Side-chain edits to a nanobody against a Haloplanus DUF7260 domain-containing protein

The binder covered a largely helical surface of a DUF7260 domain-containing protein from Haloplanus. This surface was rich in glutamate, interspersed with aromatic side chains and bordered by loops. The structures were models, so every effect on binding described here is a prediction rather than a measurement.

Target sequence: MTARIDDALGAVAEERVSVQAEYDALETFDRRVAELSTVTVSPGSPLVADPQPSGQSLERARTAYAETMMSVPHYEAEYGDTVAESLAAEFGDDLAAALLGGTALTPELRDAVRAAATAARHEREEFLDVLDREADSLATAEDDVATLRADLDALDDRPLSGRSFDDLHDLWSTFREFQSRVDGIALHRQETIRGHRSDLPGVPTDLCEYLYADLSVSYPVLATLADLGDDLERARGRVARALASTA

Starting nanobody (VHH) sequence: QVQLQESGGGSVQAGGSLKLSCAASGRTSRIFLMGWFRQAPGQDREFVATITRGGSTDYADSVKGRFTISRDNAKNTGYLQMNSLKPEDTAVYYCAAKKNPGGSFSGYRTYWGQGTQVTVSS

Folding the sequences together gives this model.
Amino acid sequence: MTARIDDALGAVAEERVSVQAEYDALETFDRRVAELSTVTVSPGSPLVADPQPSGQSLERARTAYAETMMSVPHYEAEYGDTVAESLAAEFGDDLAAALLGGTALTPELRDAVRAAATAARHEREEFLDVLDREADSLATAEDDVATLRADLDALDDRPLSGRSFDDLHDLWSTFREFQSRVDGIALHRQETIRGHRSDLPGVPTDLCEYLYADLSVSYPVLATLADLGDDLERARGRVARALASTA
Amino acid sequence: QVQLQESGGGSVQAGGSLKLSCAASGRTSRIFLMGWFRQAPGQDREFVATITRGGSTDYADSVKGRFTISRDNAKNTGYLQMNSLKPEDTAVYYCAAKKNPGGSFSGYRTYWGQGTQVTVSS
């Protein structure tokens, strides 16, 4: 049974959907900012009072952000920030202040906003790569556990009475090999989990704790393997007792 | 949105102790990382300590062994126990929180408190 691993796959998929939506929103935001008109401040001719054409571009940038990043399906449930709060949290206080209270969208400000959006997308791309590796590891573990469960059930469902010593010894050896398969799956999971810590630099993090916070256990694969290992130990015990009875 | 409120700051003599608190309110259910930073006059904001929801910690070398970060997830509150305080620990202390792993505290959905003053007299 792999119900815990199925729940983990669901948690990873939900996180991936949310992060992908934010990535796509930032990509759209960057494109919309790229199309905005800019003004270059010139020390030249002050003879024309220009009412604020670049203020419209700043308003359009803020609107683009609200219509993209702040419009992802999970936005209100997860963040619920105002435009000002969201810009500051995403791009930092200085860039947010320029977008909210500035007088002009200069080419330099537009380039800075685009660079910040690109950096924000890159952070999400890195996390999407980690989520994909976690999902792949979960899927592999689920398949391996299901195969091992099926193999164990096929052998453990048969009566032990009437079997020869040689048959029981072969069965015991087969169950010992199954334990090595359990150990191998566990090792691969622990290597994957350790690899995630290396891929999220600058934060002492446990990705499984983050992803699986709402699940019954923080390590669904390892918990599933522990249950399978317990069942396997019981099956080996039955065989060992049957071996002791053959004389 | 997440709102962070620090408390517990004040004045203390060198060698003394203070315990800072950071109460989180609002959308707190997925706060993964909590941390403390400090800023002395004329200095950049300096990392002090972080703690994950599961209790994994990290400390700046300058405070290791003297400061202990902890959190109570049921109360959505982080704590910084500061012992053996020195005049160079004088700063405004800021609580920070992140909902998601990845990125630096400065970029990827980071929330900051207003800060609390800690003053250590000789």

Residues were numbered sequentially along each chain, not by an antibody scheme. All edits were made in the binder, and each mutant was built on and compared with the incumbent, the best design up to that point.

Grafting Tyr108→Ser onto the starting design left its predicted grip about the same. In CDR3, the tyrosine had packed against target Glu123 and Arg124. Serine hydrogen-bonded to both and to target Glu90, with a backbone bond to Glu123 as well. These polar contacts may have offset the loss of the ring. The edit was not kept.

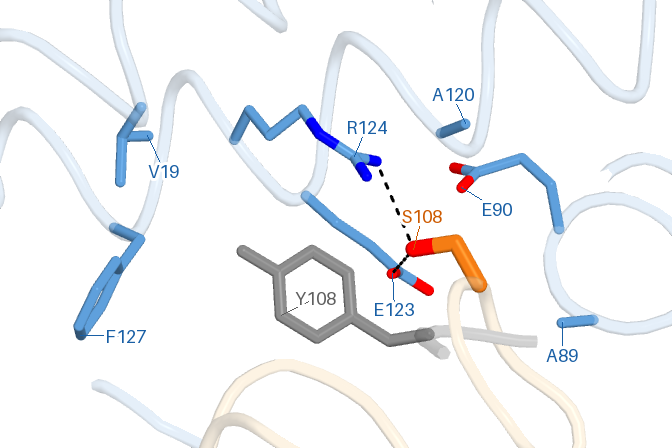
Tyr108→Ser near target Glu90, Glu123 and Arg124, with the old side chain in gray, the new one in orange and target residues in blue. Each close-up shows one of several predicted models, with close polar atoms joined by dashes; the discussion ignores those that don't recur across predictions.

With Arg109→Asp, the binder appeared in the model to bind less tightly. This CDR3 arginine had rested on target Tyr79, whereas the mutant could not be placed reliably. A short, negative side chain probably suited neither that ring nor the nearby target acids Asp81 and Glu90. Arginine was retained.

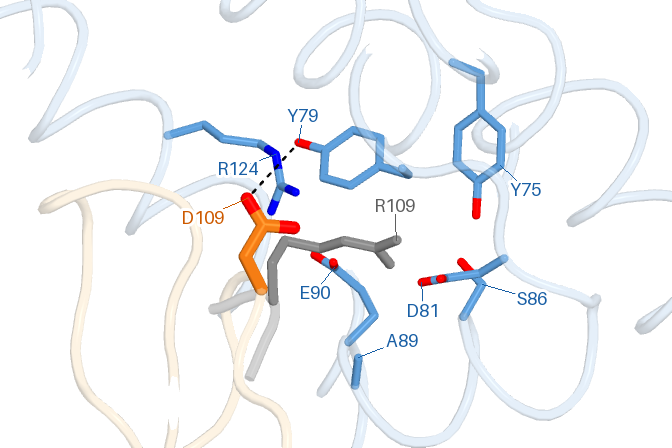
Arg109→Asp near target Tyr79, Asp81 and Glu90.

With Gly103→Gln, the binder was predicted to rank above the incumbent. The CDR3 glycine had only grazed target Glu123 and Val203, and glutamine merely brushed Val203, while binder Arg27 stopped packing on target Tyr79. These contacts did not explain the gain. The mutant became the incumbent.

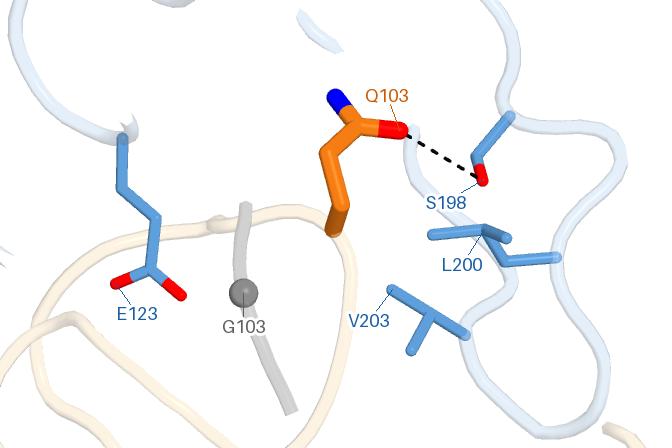
Gly103→Gln near target Glu123 and Val203.

Our model estimated that Gln103→Gly + Tyr108→Gln diminished binding. Position 103 touched the target only lightly with either residue. Tyr108 had packed on target Glu123 and Arg124 and made a backbone hydrogen bond to Glu123, but glutamine only skimmed that patch. Because the pair also undid the previous gain, the cost of Gln108 itself was unclear. Both edits were dropped.

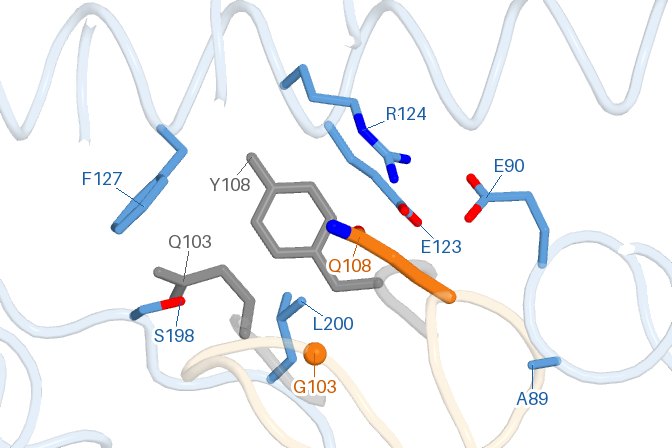
Gln103→Gly + Tyr108→Gln among target Glu90, Glu123, Arg124 and Leu200.

When Tyr108→Ile was made, the binder was expected to bind the target worse. Isoleucine packed on target Glu90 and Ala120, giving up the tyrosine's contacts with Glu123 and Arg124, and binder Tyr111 lost its hydrogen bond to target Asp81. A branched, nonpolar side chain may have fitted this charged patch less well than tyrosine or serine. The incumbent stood.

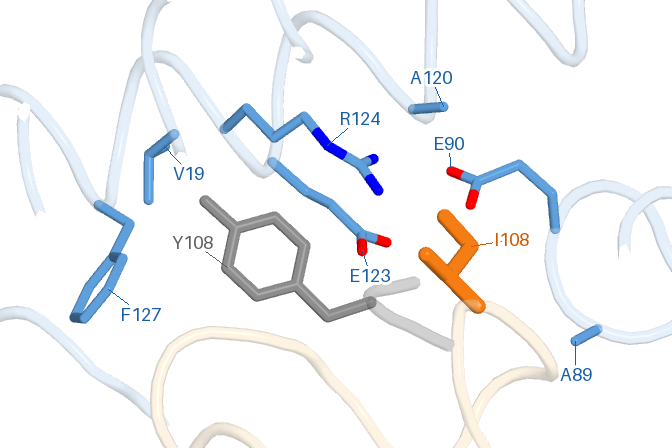
Tyr108→Ile near target Glu90, Ala120, Glu123 and Arg124.

Grafting Gly107→Val + Tyr108→Lys onto the incumbent greatly loosened its predicted grip. Gly107 had lain lightly against target Ala89 and Glu123, next to the packed Tyr108, but no dependable binding mode emerged for the mutant. Valine may have restricted the CDR3 backbone, or lysine may have been repelled by target Arg124. The effects could not be separated, and neither edit was kept.

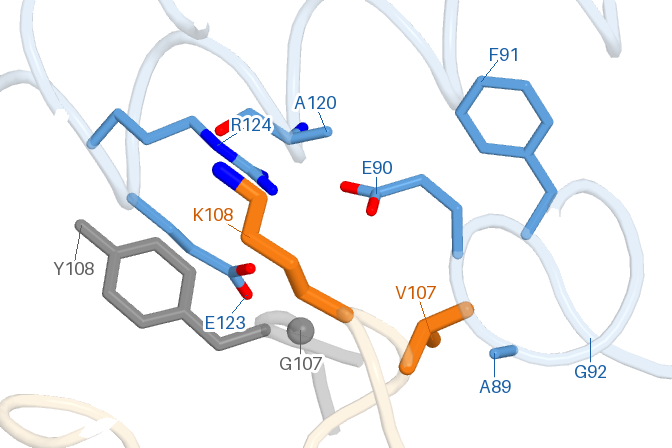
Gly107→Val + Tyr108→Lys, overlaid on the earlier design's pose, near target Ala89, Glu90, Glu123 and Arg124.

With Pro101→Ala + Ser106→Phe, both in CDR3, the modeled binder appeared to bind less tightly. Alanine preserved the proline's packing on target Phe127 and Tyr210. Serine had been in marginal contact with target Glu123, and phenylalanine found no consistent partner. Lost loop rigidity or an exposed aromatic ring could have been responsible, and the pair was discarded.

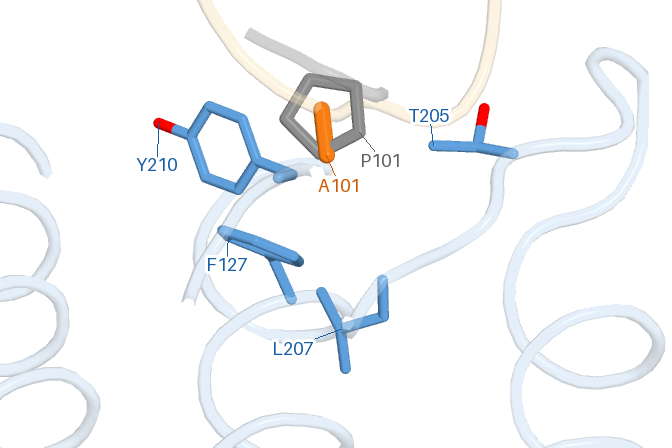
Pro101→Ala near target Phe127 and Tyr210.

With Gly102→Tyr, the binder was predicted to outrank the incumbent. Where this CDR3 glycine had scarcely reached target Val203, tyrosine packed on target Phe127 and Val130 and hydrogen-bonded to the backbone of target His196. The ring probably filled vacant hydrophobic space while its hydroxyl found a polar partner. Although some hydrogen bonds elsewhere in CDR3 were lost, this mutant became the incumbent.

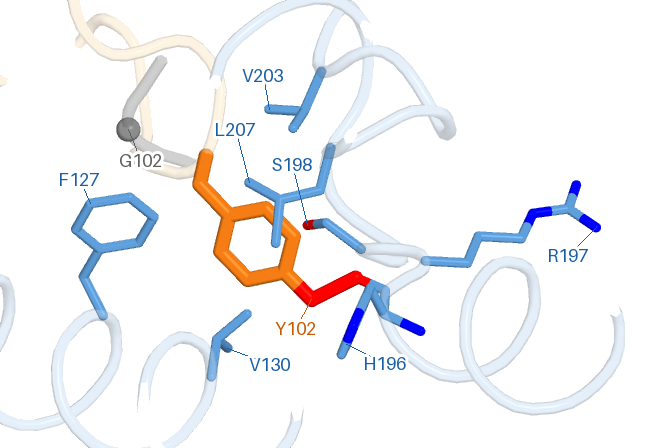
Gly102→Tyr near target Phe127, Val130 and His196.

Our model estimated that Asn100→Lys diminished binding. The CDR3 asparagine had packed on target Phe127. Lysine instead formed salt bridges with target Glu15 and Glu78 and a hydrogen bond to target Tyr210. However, the binder shifted, and its Arg30 lost contacts with target Ala77 and Glu78. The new charge pairs apparently did not repay this rearrangement, and asparagine stayed.

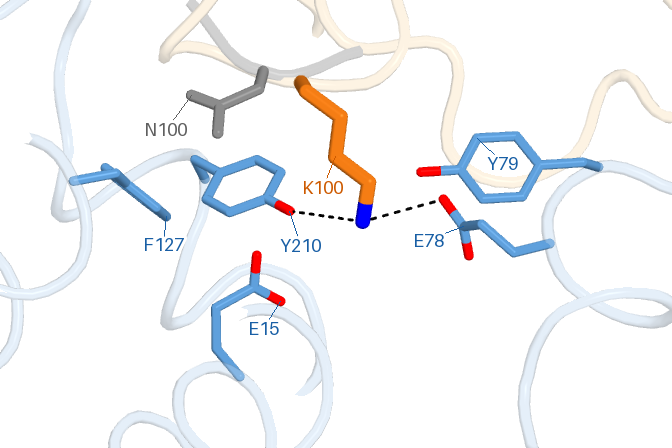
Asn100→Lys near target Glu15, Glu78, Phe127 and Tyr210.

When Gly54→Asn was made in CDR2, the binder was expected to bind about equally well. The glycine's backbone hydrogen bond to target Glu209 gave way to packing by asparagine on the same residue, plausibly an even exchange. The incumbent was unchanged.

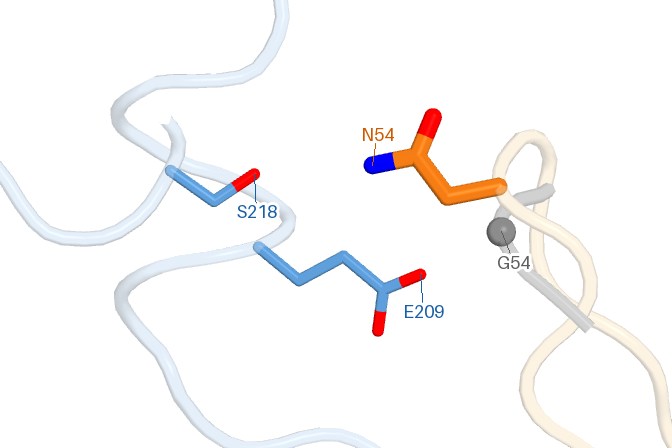
Gly54→Asn near target Glu209 and Ser218.

Grafting Asn100→Leu onto the incumbent sharply weakened its predicted grip. Leucine lost the asparagine's packing on target Phe127 and made only glancing contact with target Glu78, Tyr79 and Tyr210. Binder Gly54 also lost its bond to target Glu209. Taken with the lysine result, this suggested that the site preferred a compact polar residue to a bulkier one, charged or not. The edit was dropped.

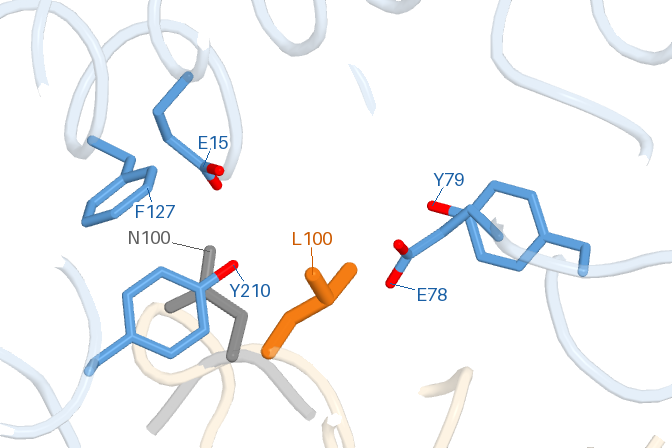
Asn100→Leu near target Glu78, Tyr79, Phe127 and Tyr210.

With Lys99→Met + Tyr108→Glu, the binder appeared in the model to bind far less tightly. Lys99, in CDR3, had formed a salt bridge with target Glu78 and packed on target Tyr210, whereas uncharged methionine hardly engaged either. Glu108 traded the tyrosine's packing on target Glu123 and Arg124 for packing on Glu90, and sat close to the like charge of Glu123. Both edits made the binder more negative against an acidic surface, a likely cause, though their shares were unknown. Neither was kept.

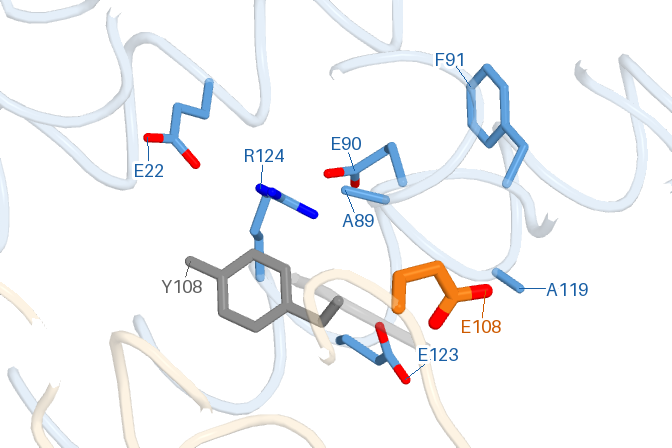
Tyr108→Glu near target Glu90, Glu123 and Arg124.

With Arg30→Phe + Tyr108→Gly, the binder was predicted to rank above the incumbent. In CDR1, Arg30 had formed a salt bridge with target Glu78 and a hydrogen bond to the backbone of target Ala77, and phenylalanine packed on both residues. Gly108 gave up the tyrosine's packing but made a backbone hydrogen bond to target Glu123, as did binder Ser104. Binder Lys99 gained a salt bridge with target Glu15. Removing the tyrosine may have let CDR3 settle closer, but neither edit was tested alone. Both were carried forward.

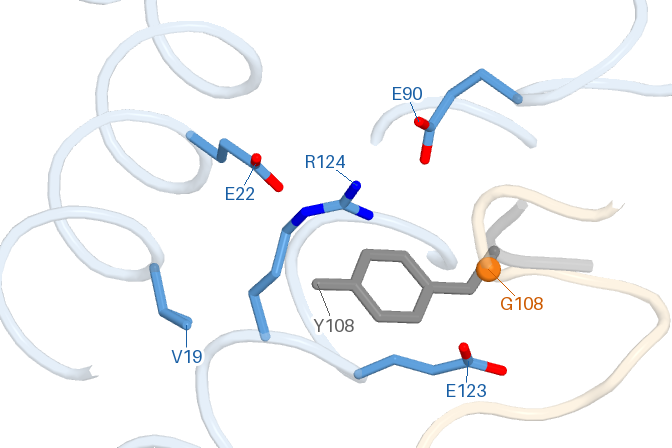
Tyr108→Gly near target Glu90, Glu123 and Arg124.

Our model estimated that Phe32→Leu greatly diminished binding. This CDR1 phenylalanine had packed on target Glu209 and Tyr210, while leucine reached only Tyr210. Binder Thr52 and Ser56 lost their hydrogen bonds to Glu209, and binder Lys99 lost its salt bridge with target Glu15. The broad ring therefore seemed to support its neighbors' contacts as well as its own, and it was retained.

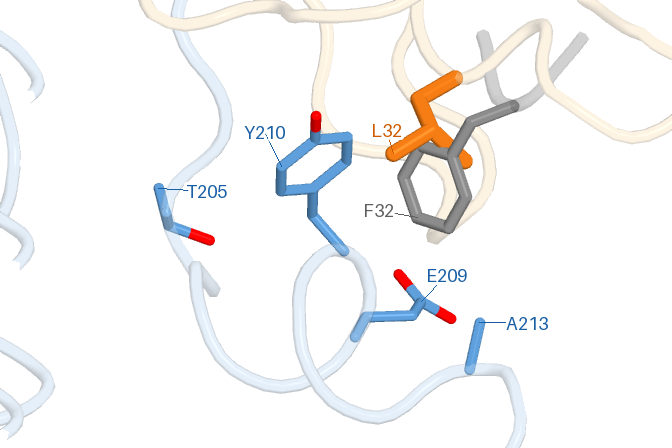
Phe32→Leu near target Glu209 and Tyr210.

The best design overall carried Arg30→Phe + Gly102→Tyr + Gly103→Gln + Tyr108→Gly. It was predicted to bind far better than the starting nanobody, and its interface was modeled with confidence.

Final sequence: QVQLQESGGGSVQAGGSLKLSCAASGRTSFIFLMGWFRQAPGQDREFVATITRGGSTDYADSVKGRFTISRDNAKNTGYLQMNSLKPEDTAVYYCAAKKNPYQSFSGGRTYWGQGTQVTVSS

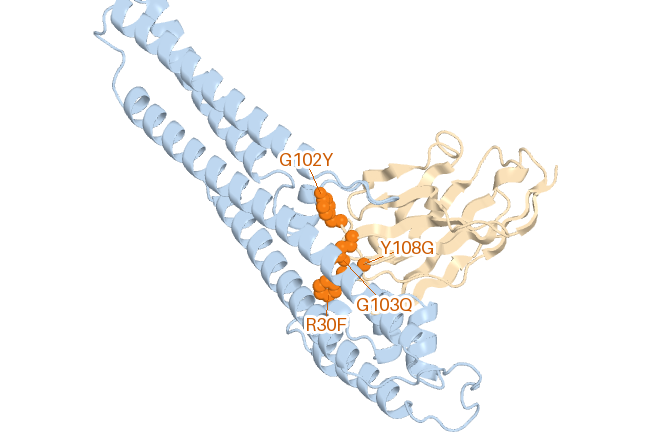
The final complex, with the target in pale blue, the binder in pale orange and side chains that differ from the start as orange spheres.

Overall, the predictions favored a binder that covered the target's aromatic residues and offered its acids positive or hydrogen-bonding partners. Around target Phe127 and Tyr210, they favored aromatic rings at binder positions 32 and 102 and the compact Asn100, with Pro101 alongside. They favored Arg109, which finally paired with target Asp81 and Glu90, and probably Lys99, which paired with target Glu15 and Glu78. In the final model, binder Arg27 also bridged to target Glu76, and the CDR2 hydroxyls of Thr52 and Ser56 held target Glu209. Glutamine was preferred to glycine at binder position 103, for unclear reasons. Position 108 tolerated serine as well as tyrosine, while glycine there was favored in combination with Phe30.

The predictions argued against shrinking Phe32 to leucine, enlarging Asn100, placing isoleucine at position 108, and introducing acidic side chains where CDR3 faced the target's carboxylates. Added positive charge was not sufficient in itself, since Lys100 formed salt bridges yet lowered predicted binding.